# Reading the interface between a nanobody and Hfq

The target is Hfq, an RNA-binding protein from Clostridioides difficile. Its site consists mostly of beta strands and loops, mixing hydrophobic and polar side chains.

Target sequence: MKNTVLNLQDLFLNNARKERIPVTIYLVNGVQVKGLVKGFDSYIILIEGDNRQQNMIYKHAVSTIQPGKYINLTNQNQNNNNNNNR

Starting nanobody sequence: EVQLVESGGGLVQPGRSLTLSCAASGFTISDIVMGWYRQAPGKQRELVAAIFRRFPVYADSVKGRFTISRDNAKNSIYLQMNSLRPEDTALYYCAKFRPGPHINLSSKNVDYWGQGTQVTVSS

The two are predicted to dock like this:
Amino acid sequence: MKNTVLNLQDLFLNNARKERIPVTIYLVNGVQVKGLVKGFDSYIILIEGDNRQQNMIYKHAVSTIQPGKYINLTNQNQNNNNNNNR
Amino acid sequence: EVQLVESGGGLVQPGRSLTLSCAASGFTISDIVMGWYRQAPGKQRELVAAIFRRFPVYADSVKGRFTISRDNAKNSIYLQMNSLRPEDTALYYCAKFRPGPHINLSSKNVDYWGQGTQVTVSS
Repeated sequence: MKNTVLNLQDLFLNNARKERIPVTIYLVNGVQVKGLVKGFDSYIILIEGDNRQQNMIYKHAVSTIQPGKYINLTNQNQNNNNNNNR
Repeated sequence: EVQLVESGGGLVQPGRSLTLSCAASGFTISDIVMGWYRQAPGKQRELVAAIFRRFPVYADSVKGRFTISRDNAKNSIYLQMNSLRPEDTALYYCAKFRPGPHINLSSKNVDYWGQGTQVTVSS
């Protein structure tokens, strides 16, 4: 698969997942969900919070995603573990 | 009226496979988080797997052995259980979660439960 999906949100989410960087997800209804990104697809972000509480968050409900620390998107998570495509 | 009817439980030997089914009525599962929970004697009900559209979530204890799936045409979800172990022995419940922009997968947020189907893994 060509690397045709240059989606900054997905790059951000994948980096946060791999580096285990906590995020705060702000929903359009004012709710905040904090935790580690465990996975995501086109519709859903899976967040694991305190005491293994898992939350499925619908991407259309997301306002902002804030990392607990800076996430570098310049080279590390261009799907680099798949860059050999093998 | 919402109903969830599980089937497919039984007695099996360790290492074997079993498929659970849950037929839903009174609502359409298409855009609802659905899941499987289990409860062993003396224990609290615990998440086994949940699914929204094509996105599954698994408990760590079952990852790689169990697969949740859905069939929108049959309004049903399934749990394929491979490499079964005695510790998988439990009453397995189908679960419907409340709709919303964010779904906490705690049993406290389950909207409706099925009656359960027993899975017993023993020699």

All structures here, and the binding outcomes judged from them, are computed rather than measured. Numbering runs sequentially along each chain, without an antibody scheme.

Initially, the binder's CDR2 loop rests against target Tyr43, Ile44 and Leu46, while its CDR3 backbone pairs with target Gln54, Met56 and Tyr58. Each step alters the template, meaning the best design so far.

## Step 1: V33I+F52H+G100L

Problem: Does V33I+F52H+G100L strengthen binding to Hfq?

Solution: Yes, predicted binding strengthens, and this becomes the template. In CDR1, binder Ile33 keeps valine's contact with target Met56 and also reaches Tyr58. Binder His52 adds target Tyr43 to phenylalanine's partners, Ile44 and Tyr58, while binder Leu100 only grazes target Tyr58. Fuller packing around these tyrosines may explain the shared gain.

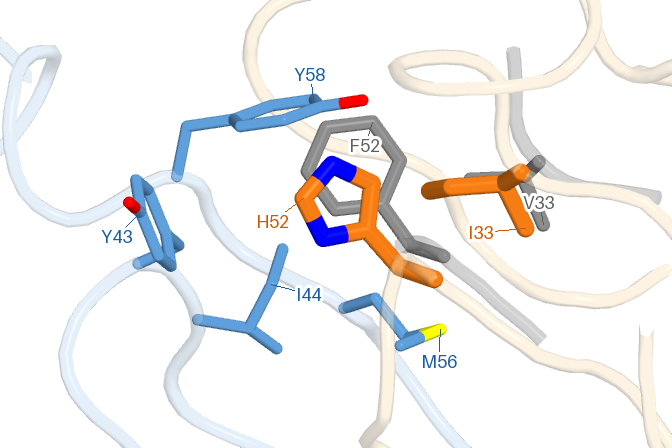
F52H and V33I beside target Tyr43, Ile44, Met56 and Tyr58, with old side chains gray, new ones orange and target residues blue. Only one of the repeated predictions is pictured each time, with dashes for its possible hydrogen bonds; the discussion ignores those that don't recur across predictions.

## Step 2: H52F+H102V+I103V

Problem: Evaluate the effect of H52F+H102V+I103V on affinity.

Solution: Predicted affinity shows no discernible change, so the template stays. Binder Phe52 retains histidine's partners here, including target Tyr43. In CDR3, Val102 covers target Leu27, Val33, Asn55 and Ile57 as histidine does, minus a hydrogen bond to Asn55. Binder Val103 preserves the backbone bond to target Met56.

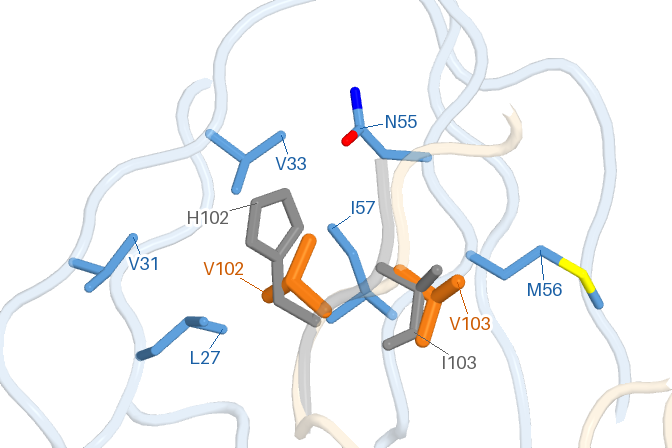
H102V and I103V near target Leu27, Val33, Asn55, Met56 and Ile57.

## Step 3: H52F+V57S+N104Y

Problem: For H52F+V57S+N104Y, indicate the direction of any change in binding.

Solution: Sharply downward, by prediction, and the template stands. In the template, binder Val57 lies against target Leu46, Gln54 and Met56, and binder Asn104 hydrogen-bonds to target Asn55. Serine may sacrifice hydrophobic packing and tyrosine may not fit, but the variant has no reliable pose to confirm either.

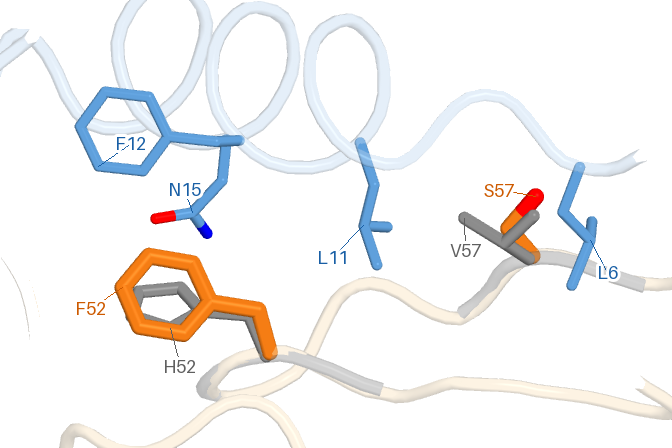
H52F and V57S, with the old binder overlaid on the new pose, near target Leu6, Leu11, Phe12 and Asn15.

## Step 4: H52F+I103V+S106G

Problem: Which binds more tightly, H52F+I103V+S106G or the template?

Solution: The template is predicted to, and is kept. Binder Phe52 loses target Tyr43, and binder Gly106 gives up serine's faint contact with target Gln53. Binder Val103 keeps its backbone bond, but neighbouring His102 lets go of target Asn55. Any of these losses could contribute.

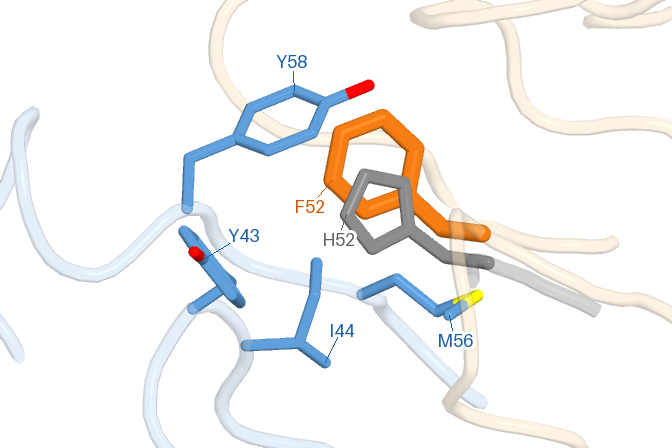
H52F among target Tyr43, Ile44, Met56 and Tyr58.

## Step 5: H52F+L100A+I103V

Problem: Would H52F+L100A+I103V bind any differently from the template?

Solution: Yes, more weakly in the prediction, so it is dropped. Binder Ala100 brushes target Tyr58 as leucine does, and binder Val103 holds its backbone pairing. Again binder Phe52 loses target Tyr43 and binder His102 loses target Asn55. A new hydrogen bond from binder Arg53 to target Tyr43 apparently cannot compensate.

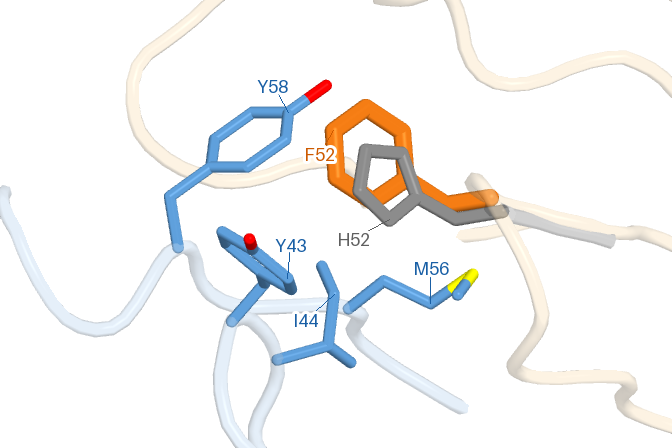
H52F beside target Tyr43, Ile44, Met56 and Tyr58.

## Step 6: D31M+H52N+V57H

Problem: How should D31M+H52N+V57H rank against the template?

Solution: Far below it in predicted binding, leaving the template unchanged. Binder Asp31 only skims target Tyr58 beforehand, whereas binder His52 and Val57 pack into the site. Asparagine removes a ring from between the target tyrosines, and histidine brings polar bulk toward target Leu46. Both are possible costs, though the variant's placement is too uncertain to tell.

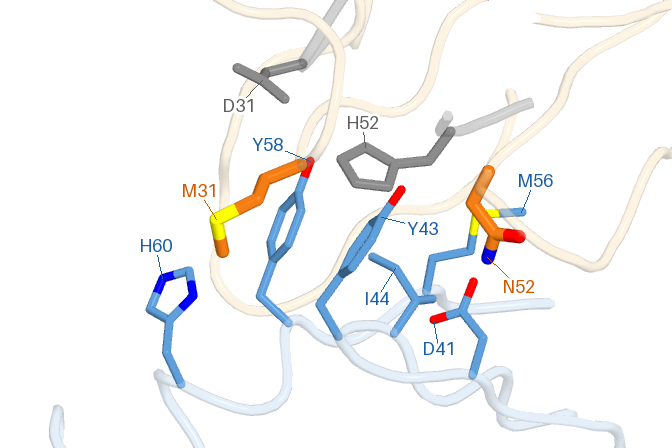
H52N and D31M near target Asp41, Tyr43, Ile44, Tyr58 and His60.

## Step 7: P101A+H102V+S106G

Problem: Does P101A+H102V+S106G strengthen binding?

Solution: No, predicted binding stays about the same, and the template remains. Binder Ala101 keeps proline's backbone bond to target Tyr58, and binder Val102 occupies histidine's patch. Contacts lapse between binder residue 106 and target Gln53, binder Val57 and target Met56, and binder Asp60 and target Arg52, without evident net cost.

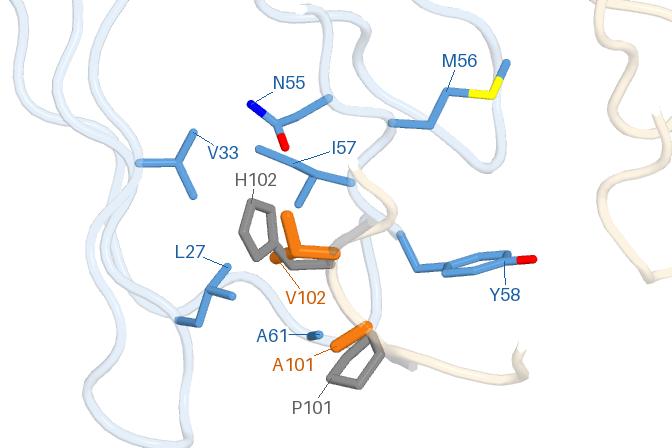
H102V and P101A near target Leu27, Val33, Ile57, Tyr58 and Ala61.

## Step 8: D31V+F55K+I103W

Problem: Evaluate the effect of D31V+F55K+I103W on affinity.

Solution: Predicted affinity falls steeply, and the template is retained. Binder Phe55 ordinarily covers target Gly39, Phe40, Asp41, Leu46 and Met56, a largely nonpolar surface that probably suits lysine poorly. Tryptophan might also crowd the CDR3 pairing with target Met56, while valine replaces the peripheral binder Asp31. No trustworthy pose emerges to test these ideas.

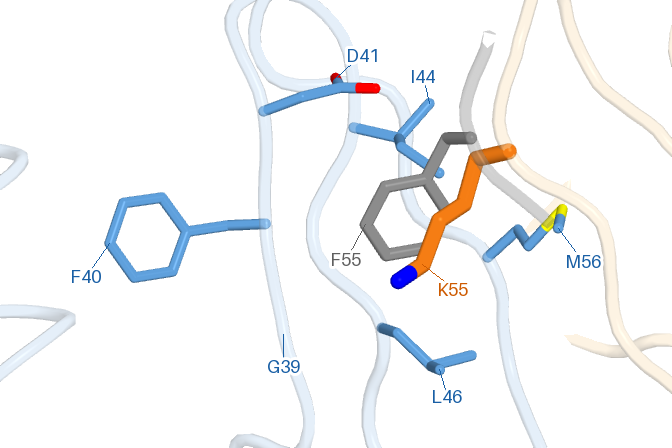
F55K against target Gly39, Phe40, Asp41, Ile44, Leu46 and Met56.

## Step 9: H102V+I103V+K108S

Problem: In which direction, if any, does H102V+I103V+K108S move binding?

Solution: Upward: predicted binding improves, making this the template. Binder Val102 loses histidine's hydrogen bond to target Asn55 but plausibly suits hydrophobic Leu27, Val33 and Ile57 there. Binder Val103 keeps its backbone bond, and position 108 has no lasting target contact either way. Step 2 has both valines without a gain, so retaining His52 or adding Ser108 to the binder may matter. The contacts do not settle which.

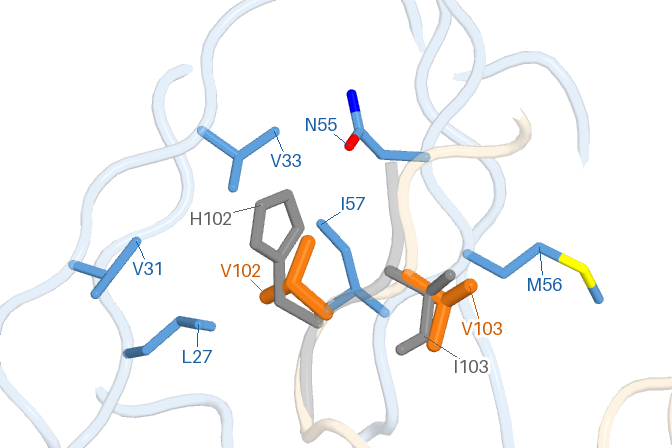
H102V and I103V beside target Leu27, Val33, Asn55, Met56 and Ile57.

## Step 10: I33E+R53V+V103Q

Problem: Compare I33E+R53V+V103Q with the template: which binds more tightly?

Solution: The template, by a wide predicted margin, so it stays. Glutamate puts charge where binder Ile33 meets target Met56 and Tyr58, and valine may lack binder Arg53's reach to target Tyr43. Glutamine favors strands less than valine, perhaps unsettling the pairing with target Met56. Without a dependable pose, these remain inferences.

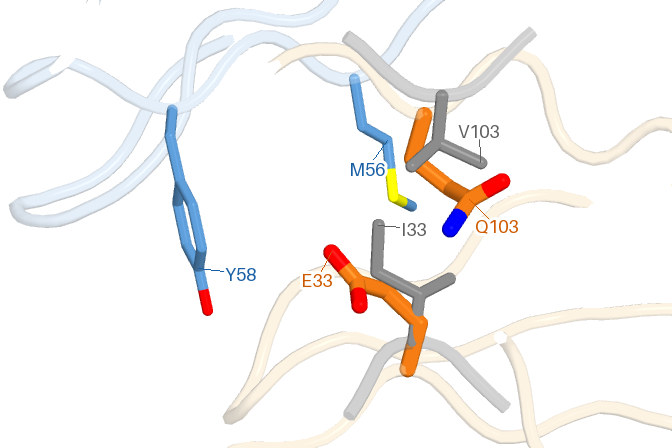
V103Q and I33E near target Met56 and Tyr58.

## Step 11: F55Q+V102H+L105F

Problem: Would F55Q+V102H+L105F change how the nanobody binds?

Solution: Yes, it is predicted to bind much more weakly, and is discarded. Binder Gln55 gains a hydrogen bond to the target Phe40 backbone but packs less broadly than phenylalanine. Binder His102 misses target Val33 and Asn55, and binder Phe105 loses leucine's backbone bond to target Gln54. Both loops appear less well seated.

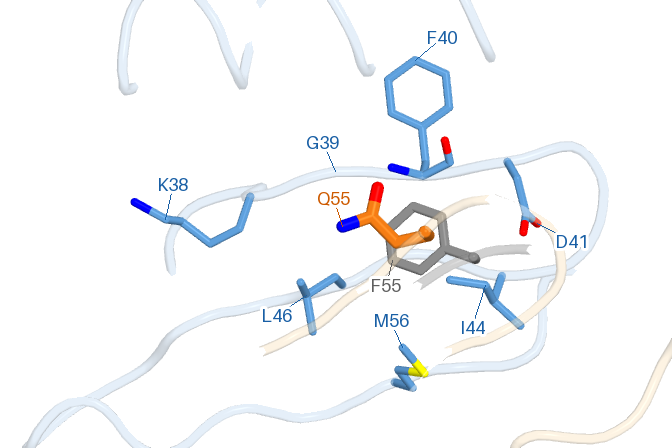
F55Q beside target Gly39, Phe40, Asp41, Ile44 and Leu46.

## Step 12: D31G+S107T+N109D

Problem: Where should D31G+S107T+N109D rank against the template?

Solution: Above it in predicted binding, and it becomes the template. Binder Gly31 keeps the backbone hydrogen bond that aspartate now makes to target Tyr58. Binder positions 107 and 109 make no persistent target contact before or after, and binder Asn104 loses its bond to target Asn55. The contacts leave this gain unexplained.

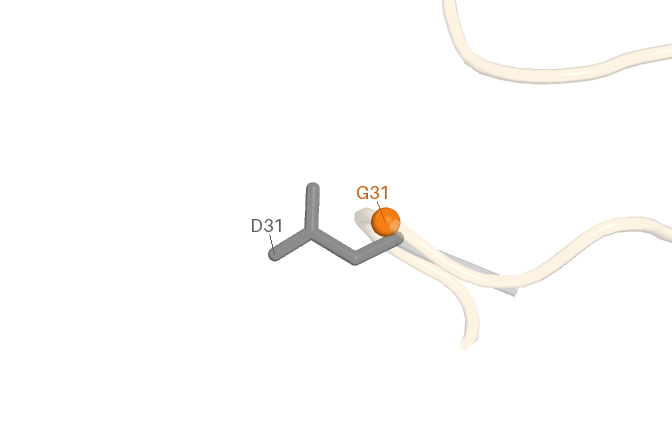
D31G, with no target residue near enough to draw.

## Step 13: I33V+H52L+V102H

Problem: Does I33V+H52L+V102H strengthen binding?

Solution: No, predicted binding gets much weaker, and the template holds. Binder Val33 no longer reaches target Tyr58, and binder Leu52 loses target Tyr43, while binder His102 keeps valine's partners. This undoes the packing gained in step 1, a plausible cause.

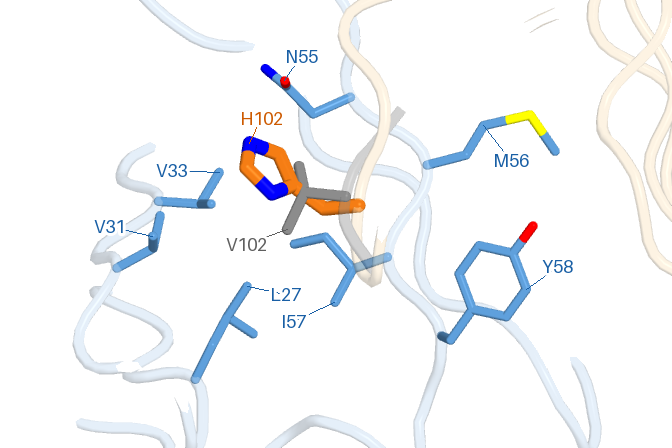
V102H among target Leu27, Val33, Asn55 and Ile57.

## Step 14: H52F+F97L+L100V

Problem: Evaluate the effect of H52F+F97L+L100V on affinity.

Solution: Predicted affinity decreases, so the template is kept. Binder position 97 still has no stable target contact, and binder Val100 grazes target Tyr58 as leucine does. Binder Phe52 again loses target Tyr43, which may outweigh new CDR3 contacts with target Gln53, Asn55 and Ala61.

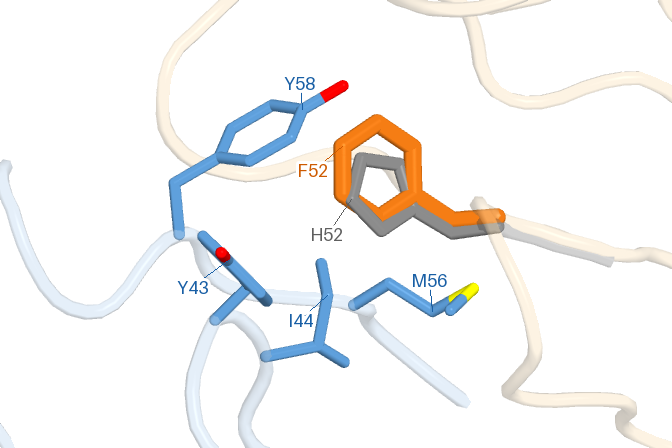
H52F near target Tyr43, Ile44, Met56 and Tyr58.

## The resulting design

The best design comes from step 12 and is predicted to bind far better than the start. It carries D31G+V33I+F52H+G100L+H102V+I103V+S107T+K108S+N109D.

Final sequence: EVQLVESGGGLVQPGRSLTLSCAASGFTISGIIMGWYRQAPGKQRELVAAIHRRFPVYADSVKGRFTISRDNAKNSIYLQMNSLRPEDTALYYCAKFRPLPVVNLSTSDVDYWGQGTQVTVSS

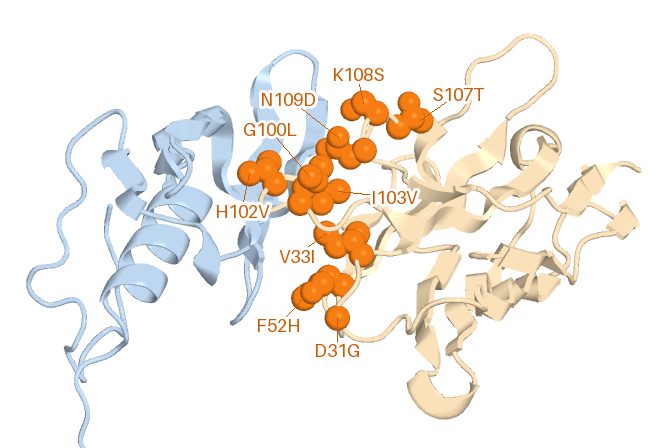
The final complex, with the target pale blue, the binder pale orange and side chains that differ from the start as orange spheres.

## What Hfq wants from a binder

The predictions favor a CDR3 whose backbone at positions 101, 103 and 105 pairs with target Tyr58, Met56 and Gln54. Valine or isoleucine serves at binder 103 and leucine at 105, while valine at 102 covers the hydrophobic patch around target Leu27 and Ile57.

They also favor binder Ile33 spanning target Met56 and Tyr58, binder His52 reaching target Tyr43, and hydrophobic binder Phe55 and Val57 over target Leu46. Every variant that replaces binder His52 ties or loses.

The changes to avoid on the binder are charged or polar side chains at 33, 55 and 57, and large aromatics at 103 through 105. Because substitutions always come in groups here, each single-position preference remains an inference.